Researcher: The surface our nanobody covers is a mostly helical patch, mixing hydrophobic side chains with glutamates, on a DUF86 domain-containing protein from a Betaproteobacteria bacterium.

The target sequence: MNVEELKRRAITFEEELKAICDQSPEATAFAKYEPIVEVIRRAKAGQIVGPEQIPGMHYWHFETEILWKYEAMAEAFSRFSLLLSGLER

The starting binder: QVQLVESGGGLAKPGGSLRLSCVATGTGFRYNRRGWYRQAPGKDRELVAEITYDGKTNYADSVKGRFTISRDDAKNAVYLQMSDLKSEDTAVYYCNIRKYDLVNGVLLRLDYWGQGTRVTVSS

Modelled complex:
């Protein structure tokens, strides 16, 4: 697990979440989604040392448009989740 | 699977016009970025034009004012209107679609490319 790169990607992802947070009720809800908030906090603190998955993402993907409507946020999350999962070294 | 089919390439004279078309098969393209790239012999592939899901456009400096990108979401299509063609526009033109998809908790960025359509500008 590249802890320093994961921290950098978490910071970028958090920045993009803040940028969209007030643009819709769905964006506000996603930005406050506790598993997302918690995993970002732990990644920034260097506390994630092995692969993880974020719970509940099926809802956000299939029941909302959040993961593809805001492209800069979607890219930041894509990069973060790829490294978090262990699919990227 | 997603397939992209480019058409509209061919031979043009300097100052002429061509219209490239790219039609995609598949689903979920409403919110995807779409673009046109080109590759001249011996050069790297370069961005020509791109259009976001909400219609915002970006162009390479070399084509600004001469080329126009547009999209038709009902037909799953993207277009490149090329005007005032120059010999330096000679290249193979590729359509690109960028999609985000959730697979096993990972949001993957997927780029789809067509096989290309040749544009030749010569007197």
């Amino acid at each position: 697990m590249n802890v320093e790169e994961l921290k950098r990607r978490a910071i970028t992802f958090e920045e993009e979440l803040k940028a969209i947070c007030d643009q819709s009720p769905e964006a506000t809800a996603f930005a406050k989604y506790e598993p997302i908030v918690e995993v970002i906090r732990r990644a920034k603190a260097g506390q994630i040392v092995g692969p993880e998955q974020i719970p509940g993402m099926h809802y956000w993907h299939f029941e909302t448009e959040i993961l593809w409507k805001y492209e800069a946020m979607a890219e930041a999350f894509s990069r973060f989740s790829l490294l978090l999962s262990g699919l990227e070294r | 699977q997603v397939q992209l089919v480019e058409s509209g390439g061919g031979l043009a004279k300097p100052g002429g016009s061509l219209r490239l078309s790219c039609v995609a098969t598949g689903t979920g393209f409403r919110y995807n970025r779409r673009g046109w790239y080109r590759q001249a012999p011996g050069k790297d592939r370069e961005l020509v034009a791109e259009i976001t899901y909400d219609g915002k456009t970006n162009y390479a400096d070399s084509v600004k004012g001469r080329f126009t990108i547009s999209r038709d979401d009902a037909k799953n299509a993207v277009y490149l209107q090329m005007s005032d063609l120059k010999s330096e526009d000679t290249a193979v033109y590729y359509c690109n679609i960028r999609k985000y998809d959730l697979v096993n908790g990972v949001l993957l960025r997927l780029d789809y490319w067509g096989q290309g359509t040749r544009v030749t500008v010569s007197s």

Modeller: All structures and binding effects here are computed, and would take experiments to confirm. Numbering is sequential along each chain, not an antibody scheme. Changed residues are the binder's and their partners are the target's. Each candidate faces the reference, the best design so far.

Researcher: Binder Tyr100, in CDR3, lies against target Glu71, Ala74, Glu75 and Ser78, hydrogen-bonding to Glu75. Does Tyr100Lys raise, lower or preserve predicted binding?

Modeller: It lowers it, and no reliable pose emerges. Lysine suits the nearby glutamates in charge, but probably cannot replace the ring's broad packing.

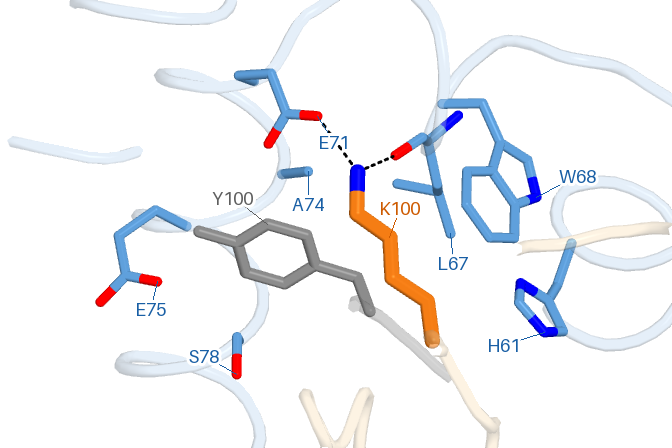
Tyr100Lys near target Glu71, Ala74 and Glu75, with the old side chain gray, the new one orange and target residues blue. The close-ups each come from a single predicted structure, whose polar contacts are dashed; a bond that most other predictions lack is treated as absent in the text.

Researcher: In CDR3, Leu102 rests on Met57 and His61, while Leu108 grazes Ser78 and Leu82. Is Leu102Asp with Leu108Tyr an improvement or a liability?

Modeller: A predicted liability, leaving the placement uncertain. Burying aspartate against methionine may be costly, though neither change is isolated.

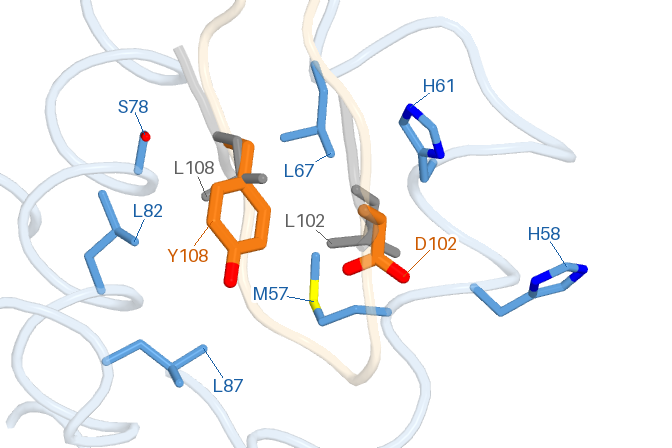
Leu102Asp and Leu108Tyr with target Met57, His61 and Leu82.

Researcher: CDR1's Tyr31 touches Glu65, Trp68 and Lys69, hydrogen-bonding to Glu65. CDR2's Tyr53 touches Lys69 and bonds to its backbone. Where does Tyr31Arg with Tyr53His rank?

Modeller: About level with the reference in predicted binding, so it is not kept. Arg31 meets Trp68, His53 only brushes Lys69, and binder Asp101 loses its bond to His61. The tyrosines' hydrogen bonds seem dispensable.

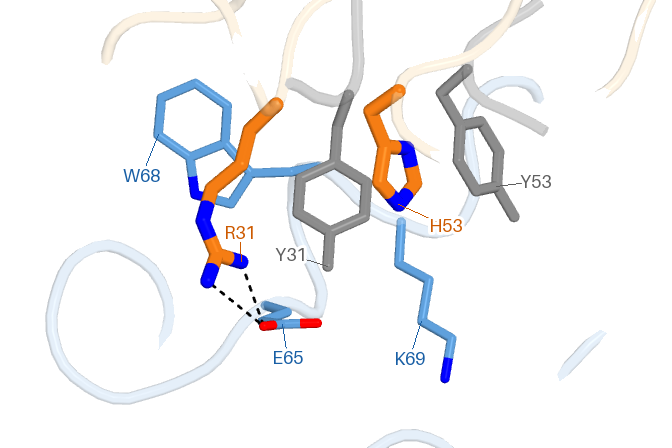
Tyr31Arg and Tyr53His beside target Glu65, Trp68 and Lys69.

Researcher: Arg109, in CDR3, forms a salt bridge with Glu75. What does Arg109Tyr do to binding?

Modeller: It lowers it in the prediction, with no dependable pose. Neutral tyrosine presumably cannot replace the charge pairing.

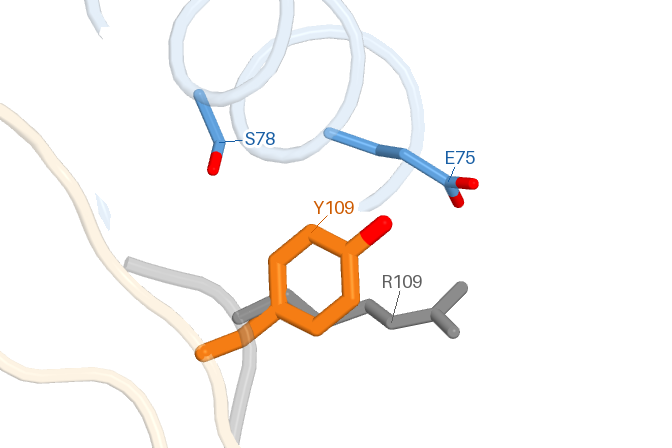
Arg109Tyr near target Glu75 and Ser78.

Researcher: CDR3's Leu107 nestles among Leu67, Ala74, Phe77 and Ser78, its backbone hydrogen-bonded to Ser78 and Ser81. Does Leu107Arg help or hurt, paired with Tyr31Trp at the Glu65, Trp68 and Lys69 contact?

Modeller: The pair is a large predicted liability and finds no settled placement. A charge in that greasy pocket is my suspect, but tryptophan's bulk may contribute.

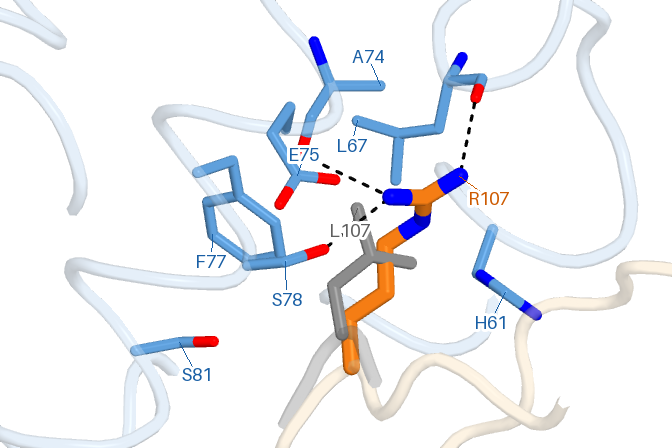
Leu107Arg among target Leu67, Ala74 and Phe77.

Researcher: How does Leu107Glu rank, alone in that same pocket?

Modeller: Below the reference in predicted binding, without a trustworthy pose. The hydrophobic walls likely cannot compensate a carboxylate for losing its water.

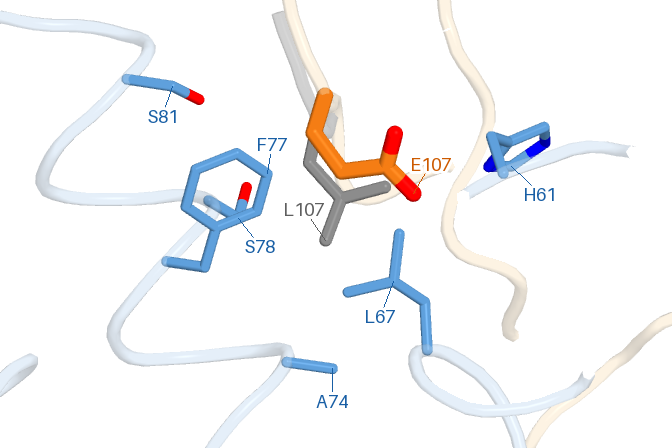
Leu107Glu among target Leu67, Phe77 and Ser78.

Researcher: Does Arg109Glu, at the salt bridge to Glu75, raise, lower or preserve binding?

Modeller: It lowers predicted binding sharply, and the pose is unresolved. Attraction probably becomes repulsion, which would explain why it fares worse than tyrosine.

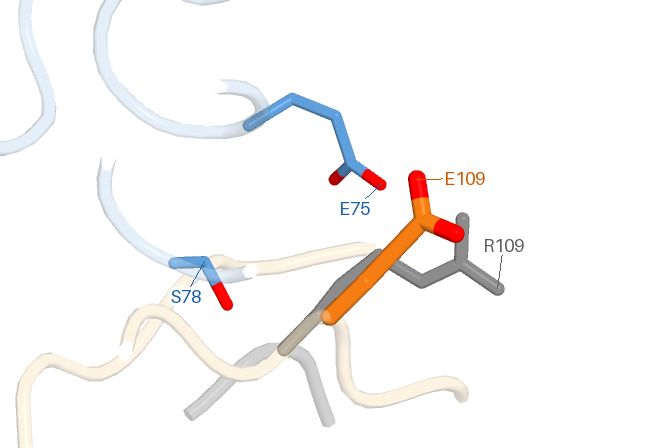
Arg109Glu laid onto the earlier pose, near target Glu75 and Ser78.

Researcher: Is Tyr31Ile, replacing the ring against Glu65, Trp68 and Lys69, an improvement or a liability?

Modeller: It improves predicted binding and becomes the reference. Ile31 only skims Trp68, but binder Arg30 and Tyr53 now lean on that tryptophan, and binder Asn32 bonds to its backbone. Binder Arg33 loses its packing against Glu71. The smaller residue may let its neighbors settle closer.

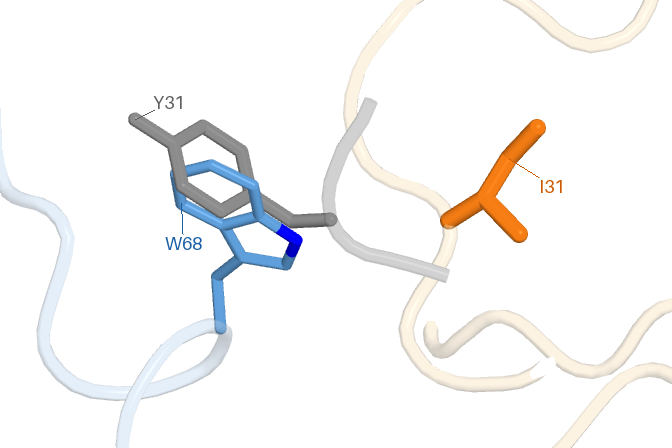
Tyr31Ile near target Trp68, with the old binder laid onto the new pose.

Researcher: In CDR1, Arg30 touches Trp68 and bonds to His61's backbone, and Arg33 pairs with Glu71. Tyr53 contacts Trp68 and Lys69. How do Arg30Ile, Arg33Glu and Tyr53Met rank together?

Modeller: Far below the reference in predicted binding, with no credible pose. Glu33 could repel Glu71, but the effects cannot be separated.

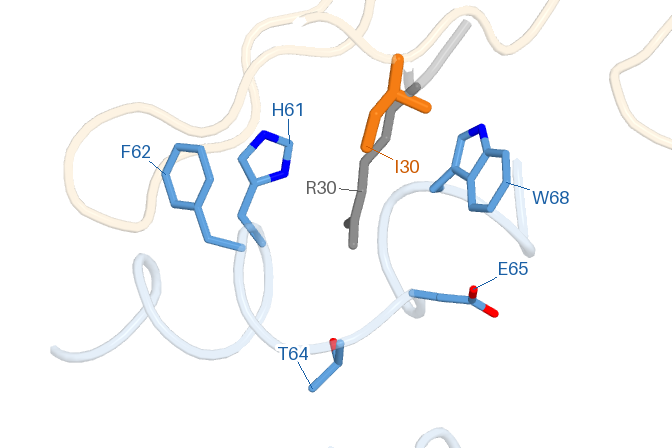
Arg30Ile laid onto the earlier pose, near target His61 and Trp68.

Researcher: Gly105, in CDR3, hardly reaches Ser81. What effect has Gly105Ile?

Modeller: It roughly preserves predicted binding, so glycine stays. Isoleucine reaches Gln53, Ile54, Leu84 and Ser85, and those contacts don't explain the lack of gain.

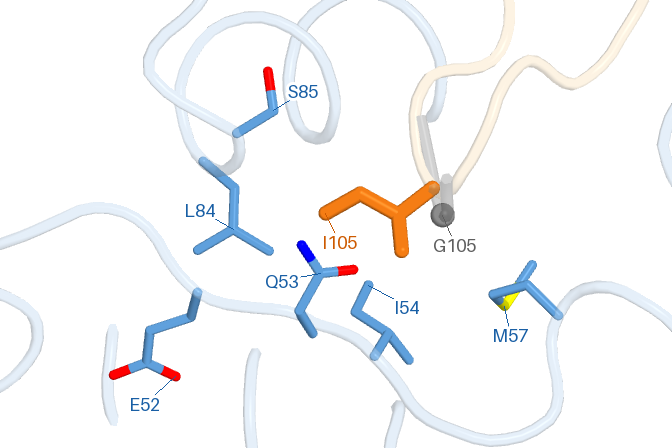
Gly105Ile with target Gln53, Ile54, Leu84 and Ser85.

Researcher: Neighboring Asn104 just brushes Gln53. Does Asn104His help or hurt?

Modeller: Neither; it is predicted to be about neutral and is not kept. His104 bonds to Gln53 through its own backbone, which needs no particular side chain.

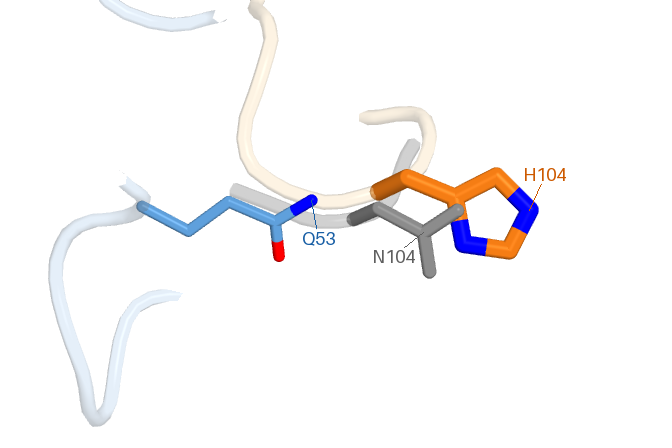
Asn104His beside target Gln53.

Researcher: CDR3's Lys99 has no lasting partner, and Tyr100 still spans Glu71 to Ser78, bonding to Glu75. Where does Lys99Thr with Tyr100Phe rank?

Modeller: Above the reference in predicted binding, so both carry forward. Phe100 touches Trp68, Glu71, Ala74 and Glu75, Thr99 makes no steady contact, and binder Val106 leaves Leu87. The ring seems to matter more than its hydroxyl, though either change could supply the gain.

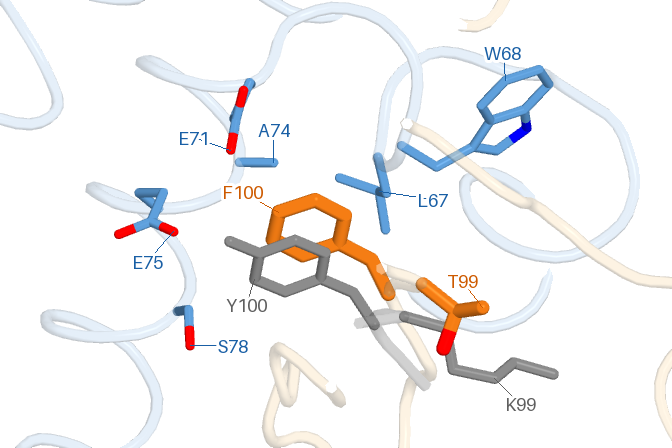
Tyr100Phe and Lys99Thr near target Trp68, Glu71, Ala74 and Glu75.

Researcher: Arg30 now touches Phe62 and Trp68, bonding to the His61 and Phe62 backbones. Asn32 touches Glu71 and bonds to Trp68's backbone, and Asp101 bonds to His61. What do Arg30Lys, Asn32Lys and Asp101Glu do?

Modeller: They lower predicted binding greatly. Both lysines contact Trp68, and Lys32 keeps its bond, but those from positions 30 and 101 vanish. So do binder backbone bonds from Leu102 to His61 and Asn104 to Gln53. Even charge-preserving swaps may disturb this network's geometry.

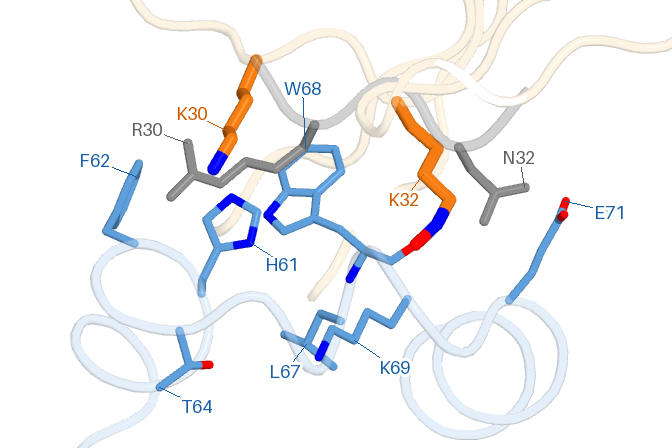
Asn32Lys and Arg30Lys near target His61, Phe62 and Trp68.

Researcher: Gly28, in CDR1, has no steady target contact. Is Gly28Ile an improvement or a liability?

Modeller: It improves predicted binding and joins the reference. Ile28 has no steady partner either, though binder Val106 regains Leu87. The contacts hardly explain this; perhaps replacing glycine stiffens the loop.

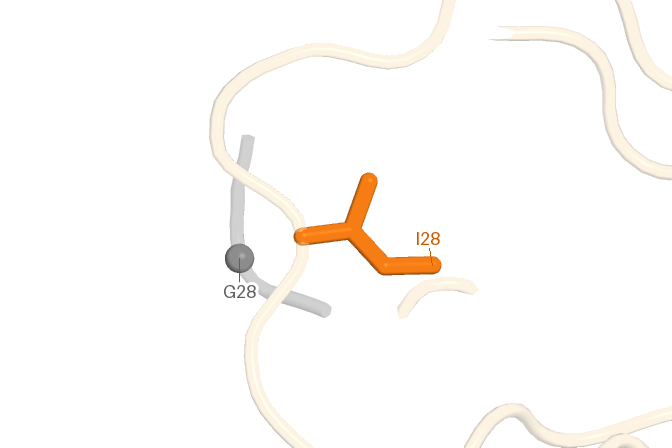
Gly28Ile, with the old binder laid onto the new pose and no target residue near enough to draw.

Researcher: CDR1's Phe29 touches Phe62, Ile31's backbone bonds to Trp68, and Leu107 fills its pocket. How do Phe29Tyr, Ile31Leu and Leu107Phe rank?

Modeller: Below the reference in predicted binding. Tyr29 adds His61, but Leu31 loses the backbone bond. Phe107 keeps the pocket contacts without the bonds to Ser78 and Ser81. Its ring may displace the backbone, though it isn't tested alone.

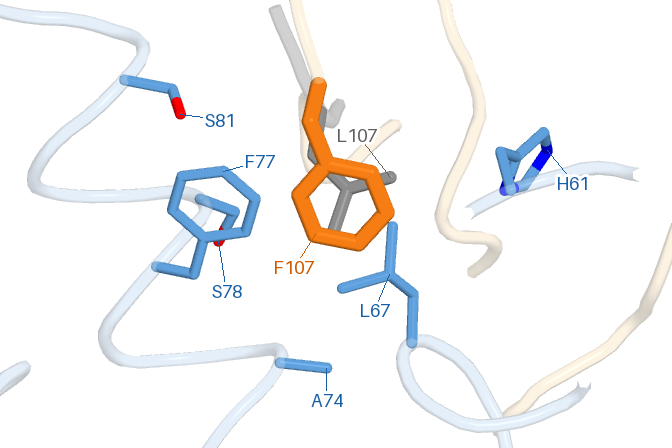
Leu107Phe among target Leu67, Phe77, Ser78 and Ser81.

Researcher: Phe29 meets Phe62, Arg33 pairs with Glu71, and Leu102 covers Met57, His61 and Phe62. What do Phe29Trp, Arg33Ala and Leu102Ser do to binding?

Modeller: They lower it in the prediction. Trp29 adds a bond to His61's backbone, but Ala33 loses the salt bridge and Ser102 retains only His61. Those losses plausibly outweigh the addition.

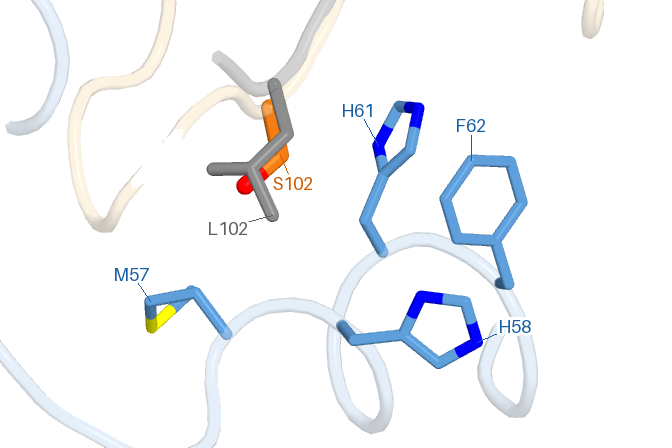
Leu102Ser near target Met57, His61 and Phe62.

Researcher: Arg30 now bonds to Thr64's backbone and touches Glu65 and Trp68. CDR3's Val106 sits against Ser81, Leu82 and Leu87. Does Arg30Lys with Val106Ile help or hurt?

Modeller: It's a predicted liability. Lys30 touches His61 and Trp68 without the hydrogen bond, while Ile106 trades Ser81 for Ser85. Arginine's bonding reach may matter, but either change could be responsible.

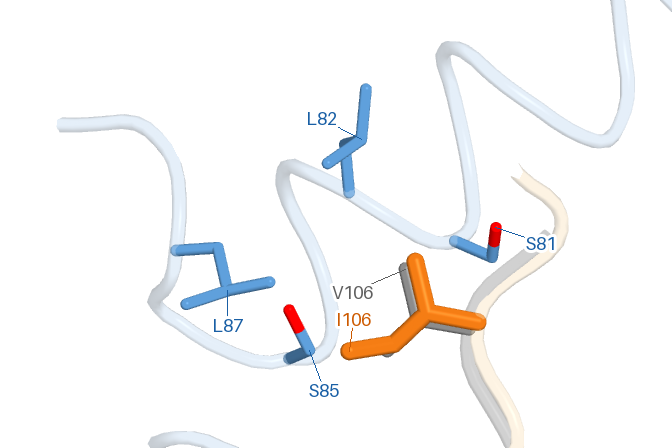
Val106Ile with target Ser81, Leu82, Ser85 and Leu87.

Researcher: Asn32 bonds to Trp68's backbone, CDR2's Asp54 has no steady partner, and Leu108 grazes Ser78 and Leu82. Where do Asn32Ala, Asp54Val and Leu108Phe rank?

Modeller: Above the reference in predicted binding, and all are kept. Ala32 meets Trp68, Val54 meets Lys69, and Phe108 covers Leu82 and Leu87. Binder Phe29 also gains Trp68, and Tyr53 bonds to Glu65. Broader nonpolar contact probably helps, with the credit undivided.

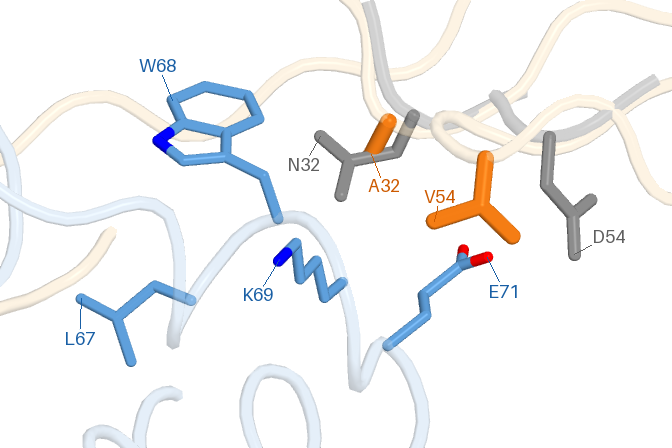
Asn32Ala and Asp54Val near target Trp68 and Lys69.

Researcher: Val106 still adjoins Ser81, Leu82 and Leu87. Does Val106Lys raise, lower or preserve binding?

Modeller: It lowers predicted binding steeply, leaving no convincing pose. The two leucines likely make poor neighbors for a charge.

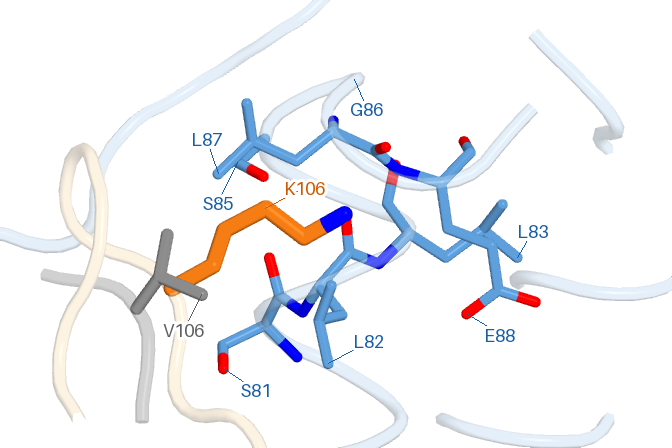
Val106Lys laid onto the earlier pose, near target Ser81, Leu82 and Leu87.

Researcher: Which design comes out best?

Modeller: The one carrying Gly28Ile, Tyr31Ile, Asn32Ala, Asp54Val, Lys99Thr, Tyr100Phe and Leu108Phe. Its predicted binding is far above the start's, with a confidently modelled interface.

Its sequence: QVQLVESGGGLAKPGGSLRLSCVATGTIFRIARRGWYRQAPGKDRELVAEITYVGKTNYADSVKGRFTISRDDAKNAVYLQMSDLKSEDTAVYYCNIRTFDLVNGVLFRLDYWGQGTRVTVSS

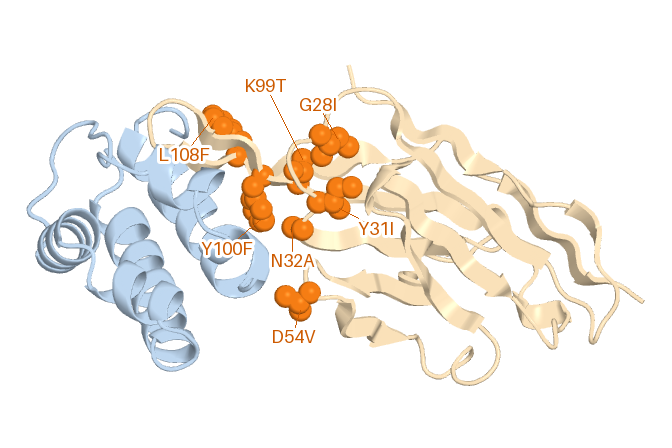
The final complex, target pale blue and binder pale orange, with side chains that differ from the start as orange spheres.

Researcher: What does this target want from a binder?

Modeller: The predictions favor hydrophobic coverage alongside positive charges facing its glutamates. On the binder, that means Leu107 in the Leu67, Ala74 and Phe77 pocket, an aromatic ring at 100, and Arg109 against Glu75. Arg33 and Arg98 pair with Glu71, though neither is tested alone.

Around target Trp68, they favor isoleucine over tyrosine at binder position 31. With less certainty, they favor Arg30 and Ala32 there too, Leu102 over Met57 and His61, and Val106 and Phe108 against Leu82 and Leu87.

They disfavor charges at binder positions 100, 106 and 107, and loss or reversal of the charge at 109. Extra contacts from 104 or 105 bring no clear predicted benefit.